Engineer: The starting design is an antibody Fv against a DUF4160 domain-containing protein from Herbaspirillum.

Target: MRICSYKGLVVSVFTRDEHCPPHVHVGHGRWDARYQFSFWHDGVALWDVRPMWSAPGIALLEELRQVIEQPDHLRRARQRWWQSRASVCLDHQQWDPRREEVVSPSVFRRHAVDIVWARYAPERDSTLIQLAGQASPLEIQ

Starting design: VH: QVQLQESGPGLVKPSETLSLTCTVSGFSINRRHFHWVRQAPGKGLEWLGVISYTGTTTYNTPFTSRLTISVDTSKNQFSLKLSSVTAADTAVYYCARSRRSALSHWGQGTLVTVSS VL: EIVLTQSPDFQSVTPKEKVTITCRASQSGDTYLHWYQQKPDQSPKLLIKHASALLSGIPSRFSGSGSGTDFTLTINSLEAEDAATYYCQQLLNGRVTFGQGTKLEIK

The predicted pose of the binder on its target:
């Protein structure tokens, strides 16, 4: 499922055998790069390139990261990932309300609160996060 | 509590450089995008540009030759420089954070007057 | 060049009346339109995302509608505190565009 194109390269969300964290693929016949995106922040990170010996140059990989990071492209990525996976990949995570961050429970943080469930609302481009002990979900719009 | 606060000189002489800083508190600027928007007295909102947490910028077309936006993640700040100012650059300057595609959080604004 | 054209530029309104503000985008896309309220000497405040999604804490008398290139902000039963300037905004191709604004005043 396509989200954008750059220099003849197509960026897509794959629909089969894709696992958390949320990610997109961009590929040429000799290599495939994966980029992580998020349902709670606006950053994009290069995850890997396979095979590494066929990887494109660092400059192209950074250009692709910047293209994927555009708000319109991230909105499409969230919509297509949700349509395919029905997951925002926040299972077993916590929310730190003081920093507005998803954090791992493997490190104790005094103010972090367990995430009970999380969902995406595609019409609103928003993420709903139910925190332990709270009556209504947090909405990240 | 998320807050953005503009700071800098309120008066700038023509032909000089307007320089402002936005200080962000209540969250890290990492993984987020930040904007400068201005409003001339009695006029509408004018978008100047956006910077990502990685330093990547997009500027509104009329400003590409005069505008520089920068970020300092260690200070949780981002900045604006507008060179060769004239009286037409007199405005209230706002910093803002976008969430997705909307500007969800705004600073209080700071008036900058360009005058001899 | 992307242009957002609001109508009207200005309207003097009576409390409790229904007010309708329109925004026309020069380009359609899969990018949504957002609405802001700005009271005198204050920063803009986001009211509505994605044409129709009302933010938390915004009174239910505000609503939005539209798709494609034509969008509407409606205030049902206007209150005195709603006297403000209203802006629409679109993000397309990494660039933000605002409409020229619509000023509402109380009669």
């Amino acid at each position: 499922m396509r989200i954008c194109s750059y220099k003849g390269l197509v960026v897509s969300v794959f629909t089969r055998d894709e696992h958390c964290p949320p990610h997109v693929h961009v590929g040429h016949g000799r290599w495939d790069a994966r980029y992580q995106f998020s349902f709670w922040h606006d950053g994009v990170a290069l995850w890997d390139v396979r095979p590494m010996w066929s990887a494109p140059g660092i400059a192209l990989l950074e250009e692709l990261r910047q293209v994927i990071e555009q708000p319109d492209h991230l909105r499409r990525a969230r919509q297509r990932w949700w349509q395919s996976r029905a997951s925002v990949c926040l299972d077993h995570q916590q929310w730190d309300p003081r920093r507005e961050e998803v954090v791992s429970p493997s490190v104790f943080r005094r103010h972090a609160v367990d995430i009970v469930w999380a969902r995406y609302a595609p019409e609103r481009d928003s993420t709903l996060i139910q925190l332990a002990g709270q009556a209504s979900p947090l909405e990240i719009q | 509590q998320v807050q953005l606060q503009e700071s800098g000189p309120g008066l700038v002489k023509p032909s000089e450089t307007l320089s402002l800083t936005c200080t962000v508190s209540g969250f890290s600027i990492n993984r987020r995008h930040f904007h400068w928007v201005r409003q001339a007295p009695g006029k509408g909102l004018e978008w100047l540009g956006v910077i990502s947490y990685t330093g990547t910028t997009t500027y509104n077309t009329p400003f590409t030759s005069r505008l520089t936006i920068s970020v300092d993640t260690s200070k949780n700040q981002f900045s604006l420089k507008l060179s060769s100012v004239t009286a037409a650059d007199t405005a209230v300057y706002y910093c803002a954070r976008s969430r997705r595609s909307a500007l969800s959080h705004w600073g209080q604004g700071t008036l900058v007057t360009v005058s001899s | 060049e992307i242009v957002l054209t609001q109508s009207p530029d200005f309207q003097s309104v009576t409390p409790k009346e229904k007010v309708t503000i329109t925004c026309r985008a020069s380009q359609s896309g899969d990018t949504y339109l957002h609405w802001y309220q700005q009271k005198p000497d204050q920063s803009p405040k986001l009211l509505i995302k994605h044409a129709s999604a009302l933010l938390s804490g915004i009174p239910s008398r505000f609503s939005g509608s539209g798709s494609g290139t034509d969008f509407t902000l409606t205030i049902n039963s206007l209150e005195a505190e709603d006297a403000a300037t209203y802006y629409c905004q679109q993000l397309l191709n990494g660039r933000v565009t605002f409409g020229q604004g619509t000023k509402l005043e109380i009669k």

How does it sit, numbering each chain sequentially?

Analyst: Every structure and outcome here is predicted rather than measured. The first two heavy-chain binding loops meet the target's His41 to Val44 loop and its helix bearing Arg65, Gln66 and Glu69. The third sends arginines toward target Glu100 and Asp125. The light chain lies against target Pro71, Arg75, Arg124 and Gln141. This design is our template until a round improves on it.

Engineer: The first round pairs heavy-chain His33Ile and Tyr53Arg. His33 rests against target Asp42 and Glu69, while Tyr53 touches target Gly43 and hydrogen-bonds to Glu69 and the Val44 backbone. Is the pair expected to enhance or reduce affinity?

Analyst: It is expected to reduce it greatly. No reliable pose emerges, so there are no new contacts to read, and neither change can be blamed alone.

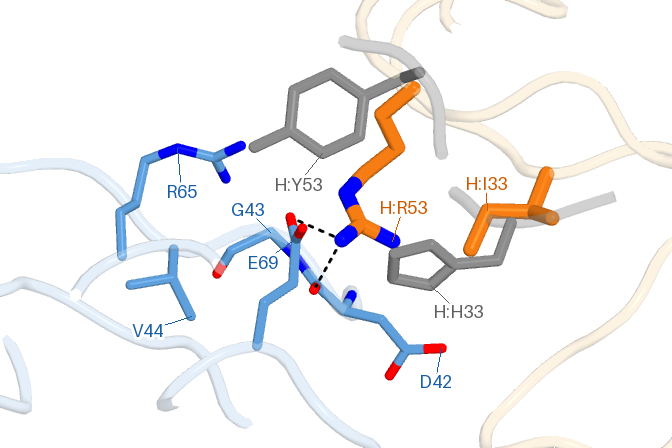
Heavy-chain His33Ile and Tyr53Arg, with old side chains in gray, new ones in orange, and target Asp42, Gly43, Val44 and Glu69 in blue. Throughout, dashed lines are the polar contacts of just the one model drawn; the description keeps to bonds found in a majority of the models.

Engineer: Heavy-chain Arg99 forms a salt bridge with target Glu100 and lies against Ile140 and Gln141. Is Arg99Ser better, worse or the same as the template?

Analyst: About the same, by prediction. Serine hydrogen-bonds to the target's Gln141 backbone, which may offset the lost bridge.

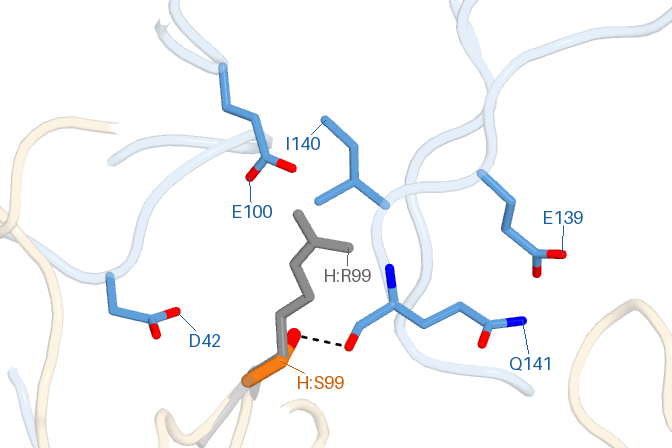
Heavy-chain Arg99Ser with target Glu100, Ile140 and Gln141.

Engineer: Take heavy-chain His33Tyr with light-chain Leu91Lys. The histidine touches target Asp42 and Glu69, and the leucine target Pro71. Is that worth synthesizing for tighter binding?

Analyst: No, it is predicted to bind worse. Tyrosine keeps both contacts and hydrogen-bonds to target Glu69, but lysine only grazes Pro71, and heavy-chain Arg31 loses its backbone bonds to the target. A charge may suit the nonpolar proline poorly, though the changes are not separated.

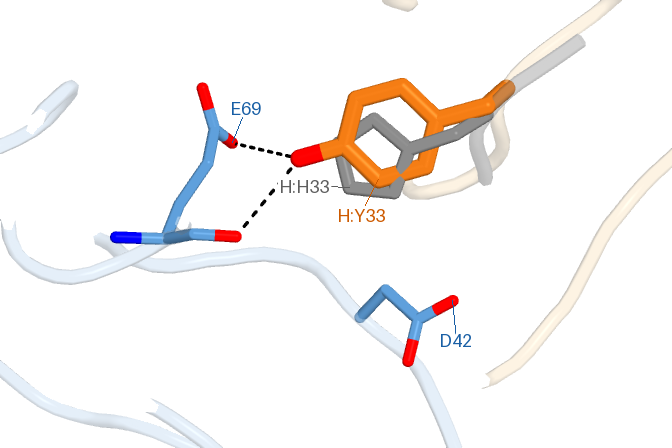
Heavy-chain His33Tyr with target Asp42 and Glu69.

Engineer: Next come heavy-chain Arg97Lys and light-chain Leu91Tyr, replacing the partners of target Glu100 and Pro71 respectively. Should they raise or lower affinity?

Analyst: They are expected to do neither. Lysine has no lasting contact, while tyrosine and heavy-chain Ser101 both lean on target Pro71. A loss and a gain may be cancelling.

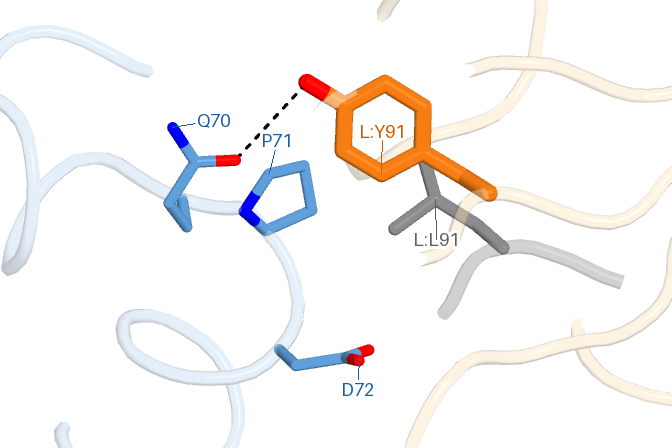
Light-chain Leu91Tyr with target Gln70, Pro71 and Asp72.

Engineer: Heavy-chain Arg100 pairs with target Asp125 and hydrogen-bonds to Thr127 and the Phe39 and Asp125 backbones, but sits near the target's positive Arg78. How does Arg100Trp compare with the template?

Analyst: It is modelled as worse. Tryptophan presses against target Phe39, Arg78 and Asp125 and bonds to the Ile140 backbone, while light-chain Lys49 leaves target Gln141. The rigid ring probably fits this polar site awkwardly.

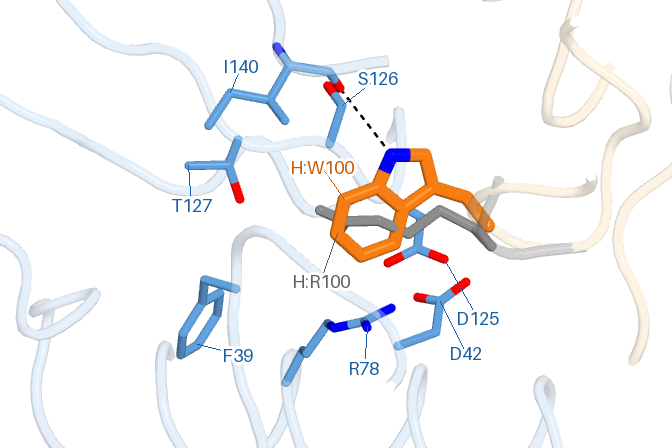
Heavy-chain Arg100Trp with target Phe39, Arg78, Asp125 and Ile140.

Engineer: Heavy-chain Arg100Ile with light-chain Leu91Asn replaces that same arginine and the leucine on target Pro71. Is it worth making?

Analyst: Probably not, as predicted binding looks unchanged. Isoleucine touches target Asp42, Arg78 and Asp125, its backbone bonding to Asp42, and asparagine only brushes Pro71 and Asp72. Heavy-chain Arg99 gains a salt bridge to target Asp42, which may compensate for the missing arginine.

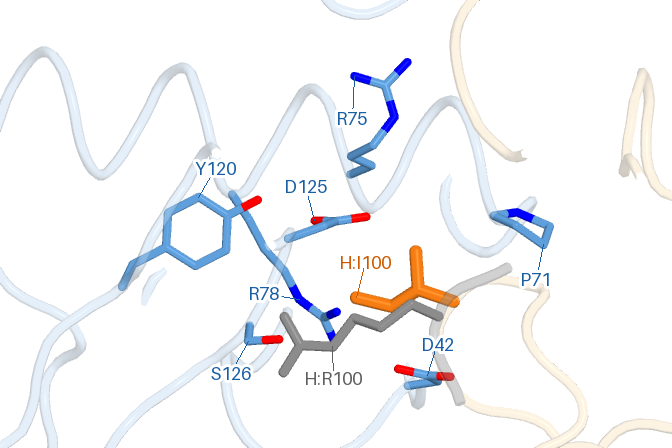
Heavy-chain Arg100Ile with target Asp42, Arg78 and Asp125.

Engineer: Light-chain Leu54 hardly reaches target Gln141. Is Leu54Ile expected to strengthen or weaken binding?

Analyst: Neither is expected. Isoleucine makes no persistent contact, so this side chain probably contributes little.

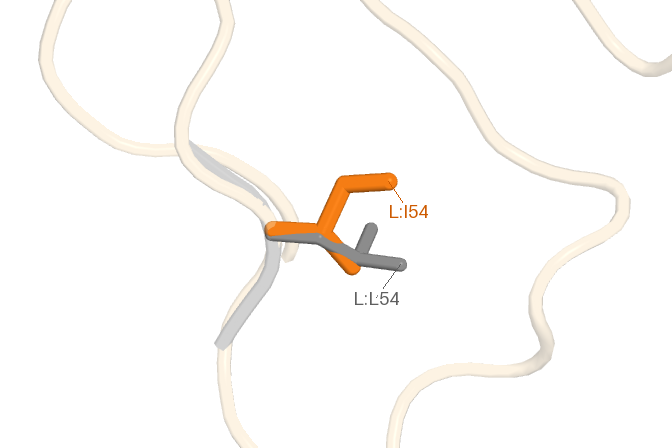
Light-chain Leu54Ile, with no target residue near enough to draw.

Engineer: Heavy-chain Tyr53Lys replaces the ring lying by target Gly43, Val44 and Glu69. Better, worse or the same?

Analyst: Far worse in the prediction, with no dependable pose. Lysine could in principle pair with target Glu69, but target Arg65 is also nearby. Repulsion or loss of the flat ring may explain it, and either would fit the earlier arginine variant.

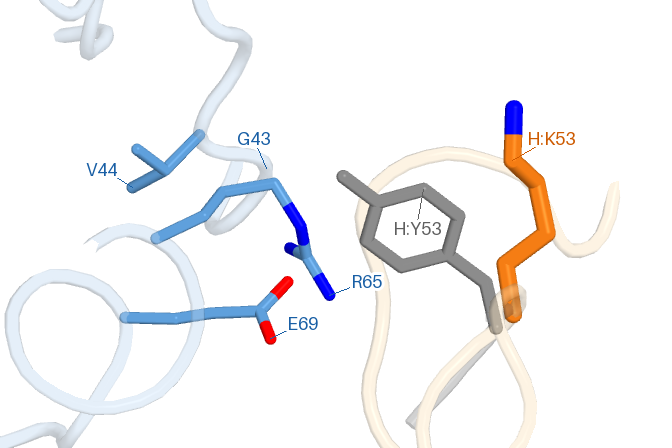
Heavy-chain Tyr53Lys with target Gly43, Val44, Arg65 and Glu69.

Engineer: Heavy-chain Arg31 lies against target His41 and Gly43, and bonds backbone to backbone with Asp42 and Gly43. Is Arg31Gly worth synthesizing?

Analyst: Yes, likely so. It is predicted to bind better and becomes the template. The backbone bonds survive, heavy-chain Gln3 and Phe27 reach target Glu100, and heavy-chain Ser28 pairs backbones with target Arg99. Shedding a positive side chain may let the loop settle nearer that arginine-rich stretch.

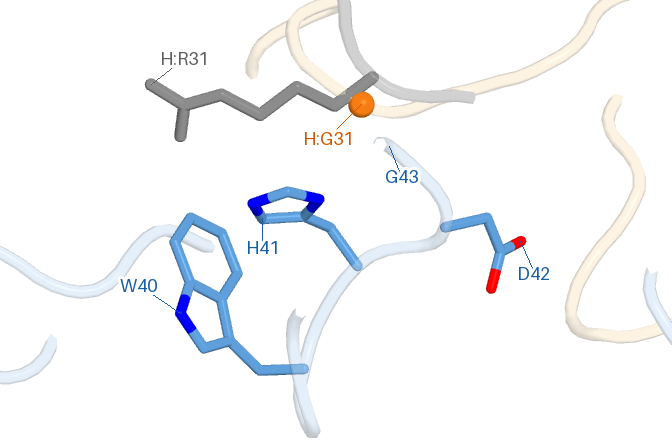
Heavy-chain Arg31Gly with target His41, Asp42 and Gly43.

Engineer: Heavy-chain Phe27 now rests on target Glu100. Should Phe27Arg enhance or reduce affinity?

Analyst: A large reduction is expected. Arginine lies against target Arg99 instead, and the new bonds from heavy-chain Gln3 and Ser28 disappear. Positive charge beside target Arg98 and Arg99 plausibly displaces the loop.

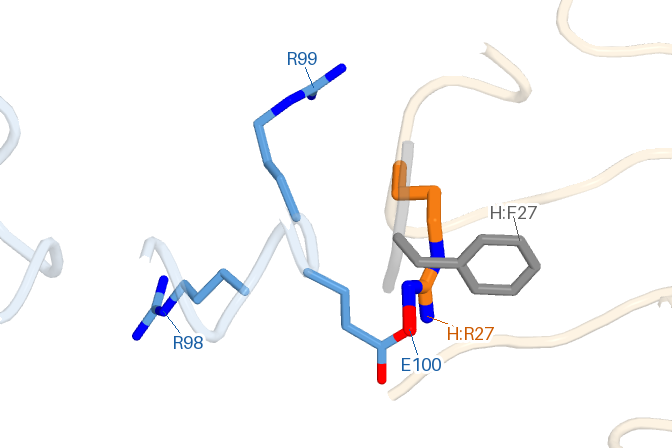
Heavy-chain Phe27Arg with target Arg98, Arg99 and Glu100.

Engineer: Heavy-chain Arg97 has a salt bridge to target Glu100. How does Arg97Lys alone compare with the template?

Analyst: It is computed to be worse. Lysine keeps the bridge, but heavy-chain Gln3 loses its bond to that glutamate. Arginine's reach and broad tip may matter beyond its charge.

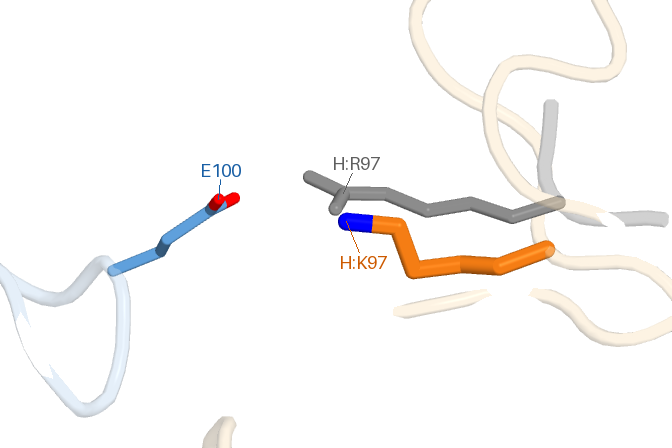
Heavy-chain Arg97Lys with target Glu100.

Engineer: Light-chain Ala53 touches target Arg124, and light-chain Leu91 touches target Pro71. Is Ala53Val with Leu91Tyr worth making?

Analyst: Likely yes. Predicted binding improves, and both changes join the template. Each keeps its partner, while heavy-chain Tyr53 gains hydrogen bonds to target Val44, Arg65 and Glu69. The larger side chains may fill the interface more snugly, but neither earns the credit alone.

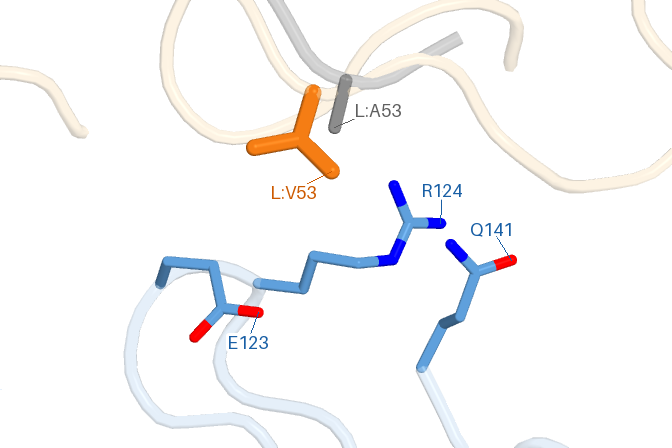
Light-chain Ala53Val with target Glu123, Arg124 and Gln141.

Engineer: Now take heavy-chain Gly31Asp and Arg100Thr. The glycine bonds to the target's Asp42 and Gly43 backbones, and the arginine's partners include target Phe39, Asp125, Thr127 and Ile140. Should affinity rise or fall?

Analyst: It is expected to fall sharply, and no trustworthy pose shows why. Aspartate might be repelled by target Asp42, but threonine's part is unknown.

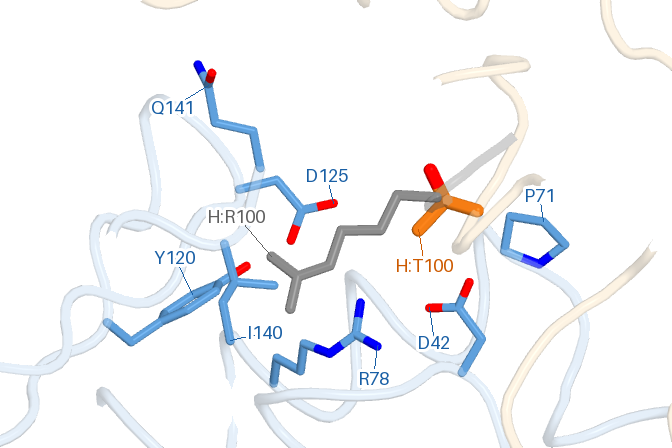
Heavy-chain Arg100Thr laid onto the template's pose, with target Asp42, Arg78 and Asp125.

Engineer: Heavy-chain Gly31Phe puts a ring where only backbone meets target Asp42 and Gly43. Better, worse or the same?

Analyst: About the same, as modelled, so glycine stays. Phenylalanine keeps the backbone bonds and leans on target His41 and Gly43. Bulk seems tolerated, suggesting that the original arginine's drawback is its charge.

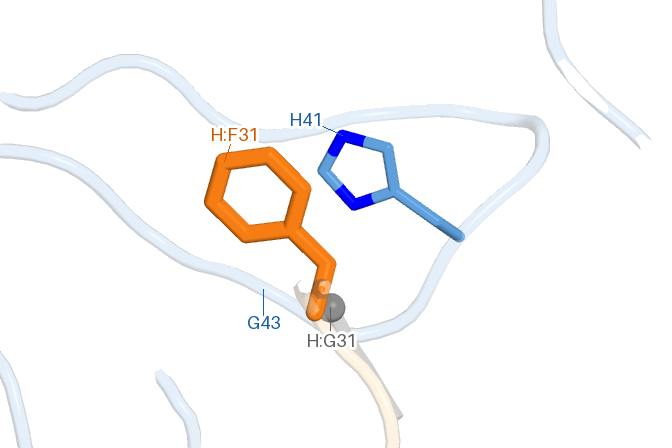
Heavy-chain Gly31Phe with target His41 and Gly43.

Engineer: Heavy-chain Gly31Met and Arg99Tyr replace that glycine and the arginine contacting target Glu100, Ile140 and Gln141. Is the pair worth synthesizing?

Analyst: No, weaker binding is predicted. Methionine touches target His41 and Gly43 but lacks the backbone bonds. Tyrosine bonds to the target's Phe39 backbone and contacts Trp40, His41, Ile140 and Gln141. The added packing may not repay the lost polar contacts, though either change could be responsible.

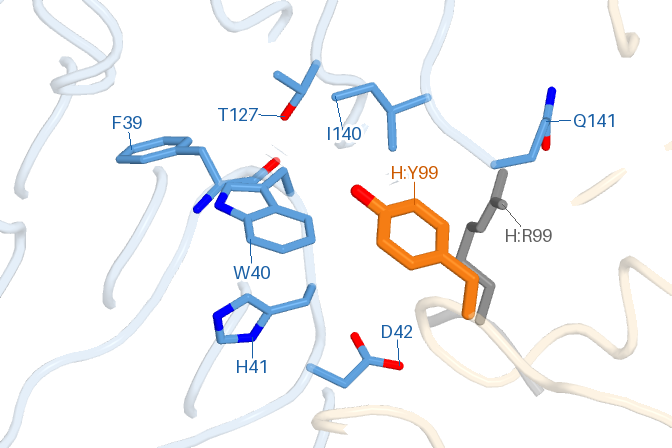
Heavy-chain Arg99Tyr with target Phe39, Trp40, His41, Ile140 and Gln141.

Engineer: Heavy-chain Tyr53 rests on target Gly43 and Glu69 and hydrogen-bonds to Val44, Arg65 and Glu69. Is Tyr53Phe expected to enhance or reduce affinity?

Analyst: It is expected to do neither. Phenylalanine loses those bonds and only skims target Gly43, while heavy-chain Ser28 and His33 gain bonds to target Arg99 and Asp42 respectively. Given the lysine result, an uncharged ring seems more important than the hydroxyl.

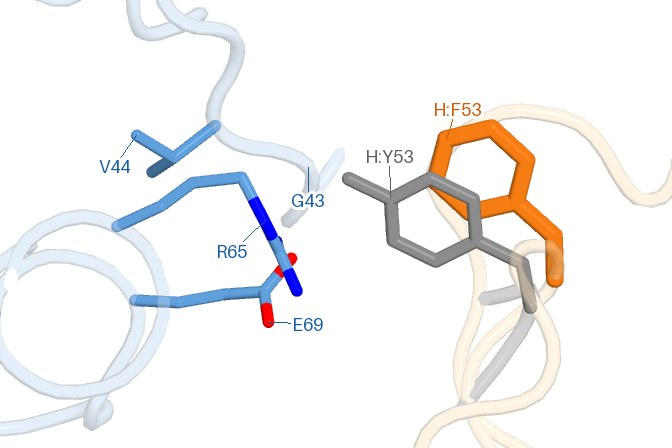
Heavy-chain Tyr53Phe with target Gly43, Val44, Arg65 and Glu69.

Engineer: Heavy-chain Arg100 still bridges to target Asp125 and bonds to Phe39, Asp42, Thr127 and Ile140, close to target Arg78. Is Arg100Gly better, worse or the same?

Analyst: Better, by prediction, and it becomes the template. Glycine keeps only the backbone bond to target Asp42. Heavy-chain Arg99 leaves target Glu100 for Asp42 and the Phe39 backbone, itself nearing target Arg78, so relief of repulsion is an incomplete explanation. The isoleucine variant shows a similar shift without a gain, so glycine's small size or flexibility may be what helps.

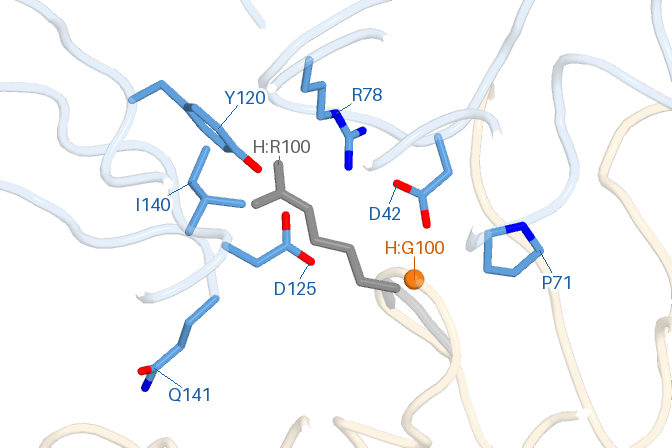
Heavy-chain Arg100Gly with target Asp42, Arg78 and Asp125.

Engineer: Which design is best overall?

Analyst: This template, which is predicted to bind far better than the start. It carries heavy-chain Arg31Gly and Arg100Gly with light-chain Ala53Val and Leu91Tyr.

Final design: VH: QVQLQESGPGLVKPSETLSLTCTVSGFSINGRHFHWVRQAPGKGLEWLGVISYTGTTTYNTPFTSRLTISVDTSKNQFSLKLSSVTAADTAVYYCARSRGSALSHWGQGTLVTVSS VL: EIVLTQSPDFQSVTPKEKVTITCRASQSGDTYLHWYQQKPDQSPKLLIKHASVLLSGIPSRFSGSGSGTDFTLTINSLEAEDAATYYCQQYLNGRVTFGQGTKLEIK

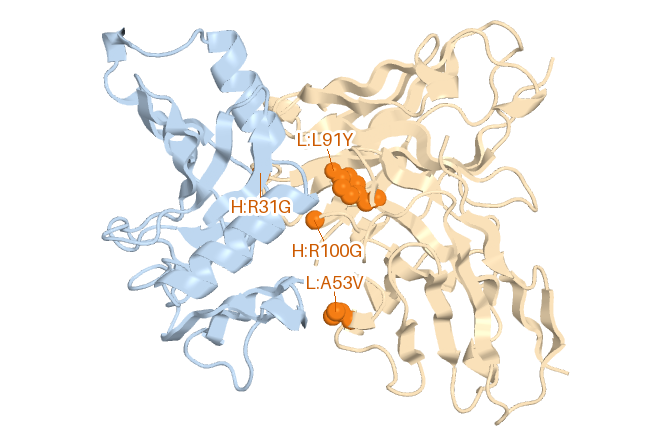
The whole final complex, with the target pale blue, the binder pale orange, and side chains that differ from the start as orange spheres.

Engineer: What does this target want from a binder?

Analyst: On the heavy chain, the predictions favor backbone pairing between position 31 and target Asp42 and Gly43, with glycine or phenylalanine serving about equally. They favor Phe27 and Arg97 against target Glu100, an uncharged aromatic at heavy-chain 53, and glycine at heavy-chain 100, whose neighboring arginine then reaches target Asp42. On the light chain, they favor Val53 and Tyr91 together, against target Arg124 and Pro71.

They disfavor positive charge at heavy-chain 27 and 53 most strongly, and also arginine at 31, lysine at 97 and tryptophan at 100. Aspartate at heavy-chain 31 with threonine at 100 is a combination to avoid. The target's acidic residues sit among its own arginines, so an apparent opening for a salt bridge is a poor guide to predicted binding.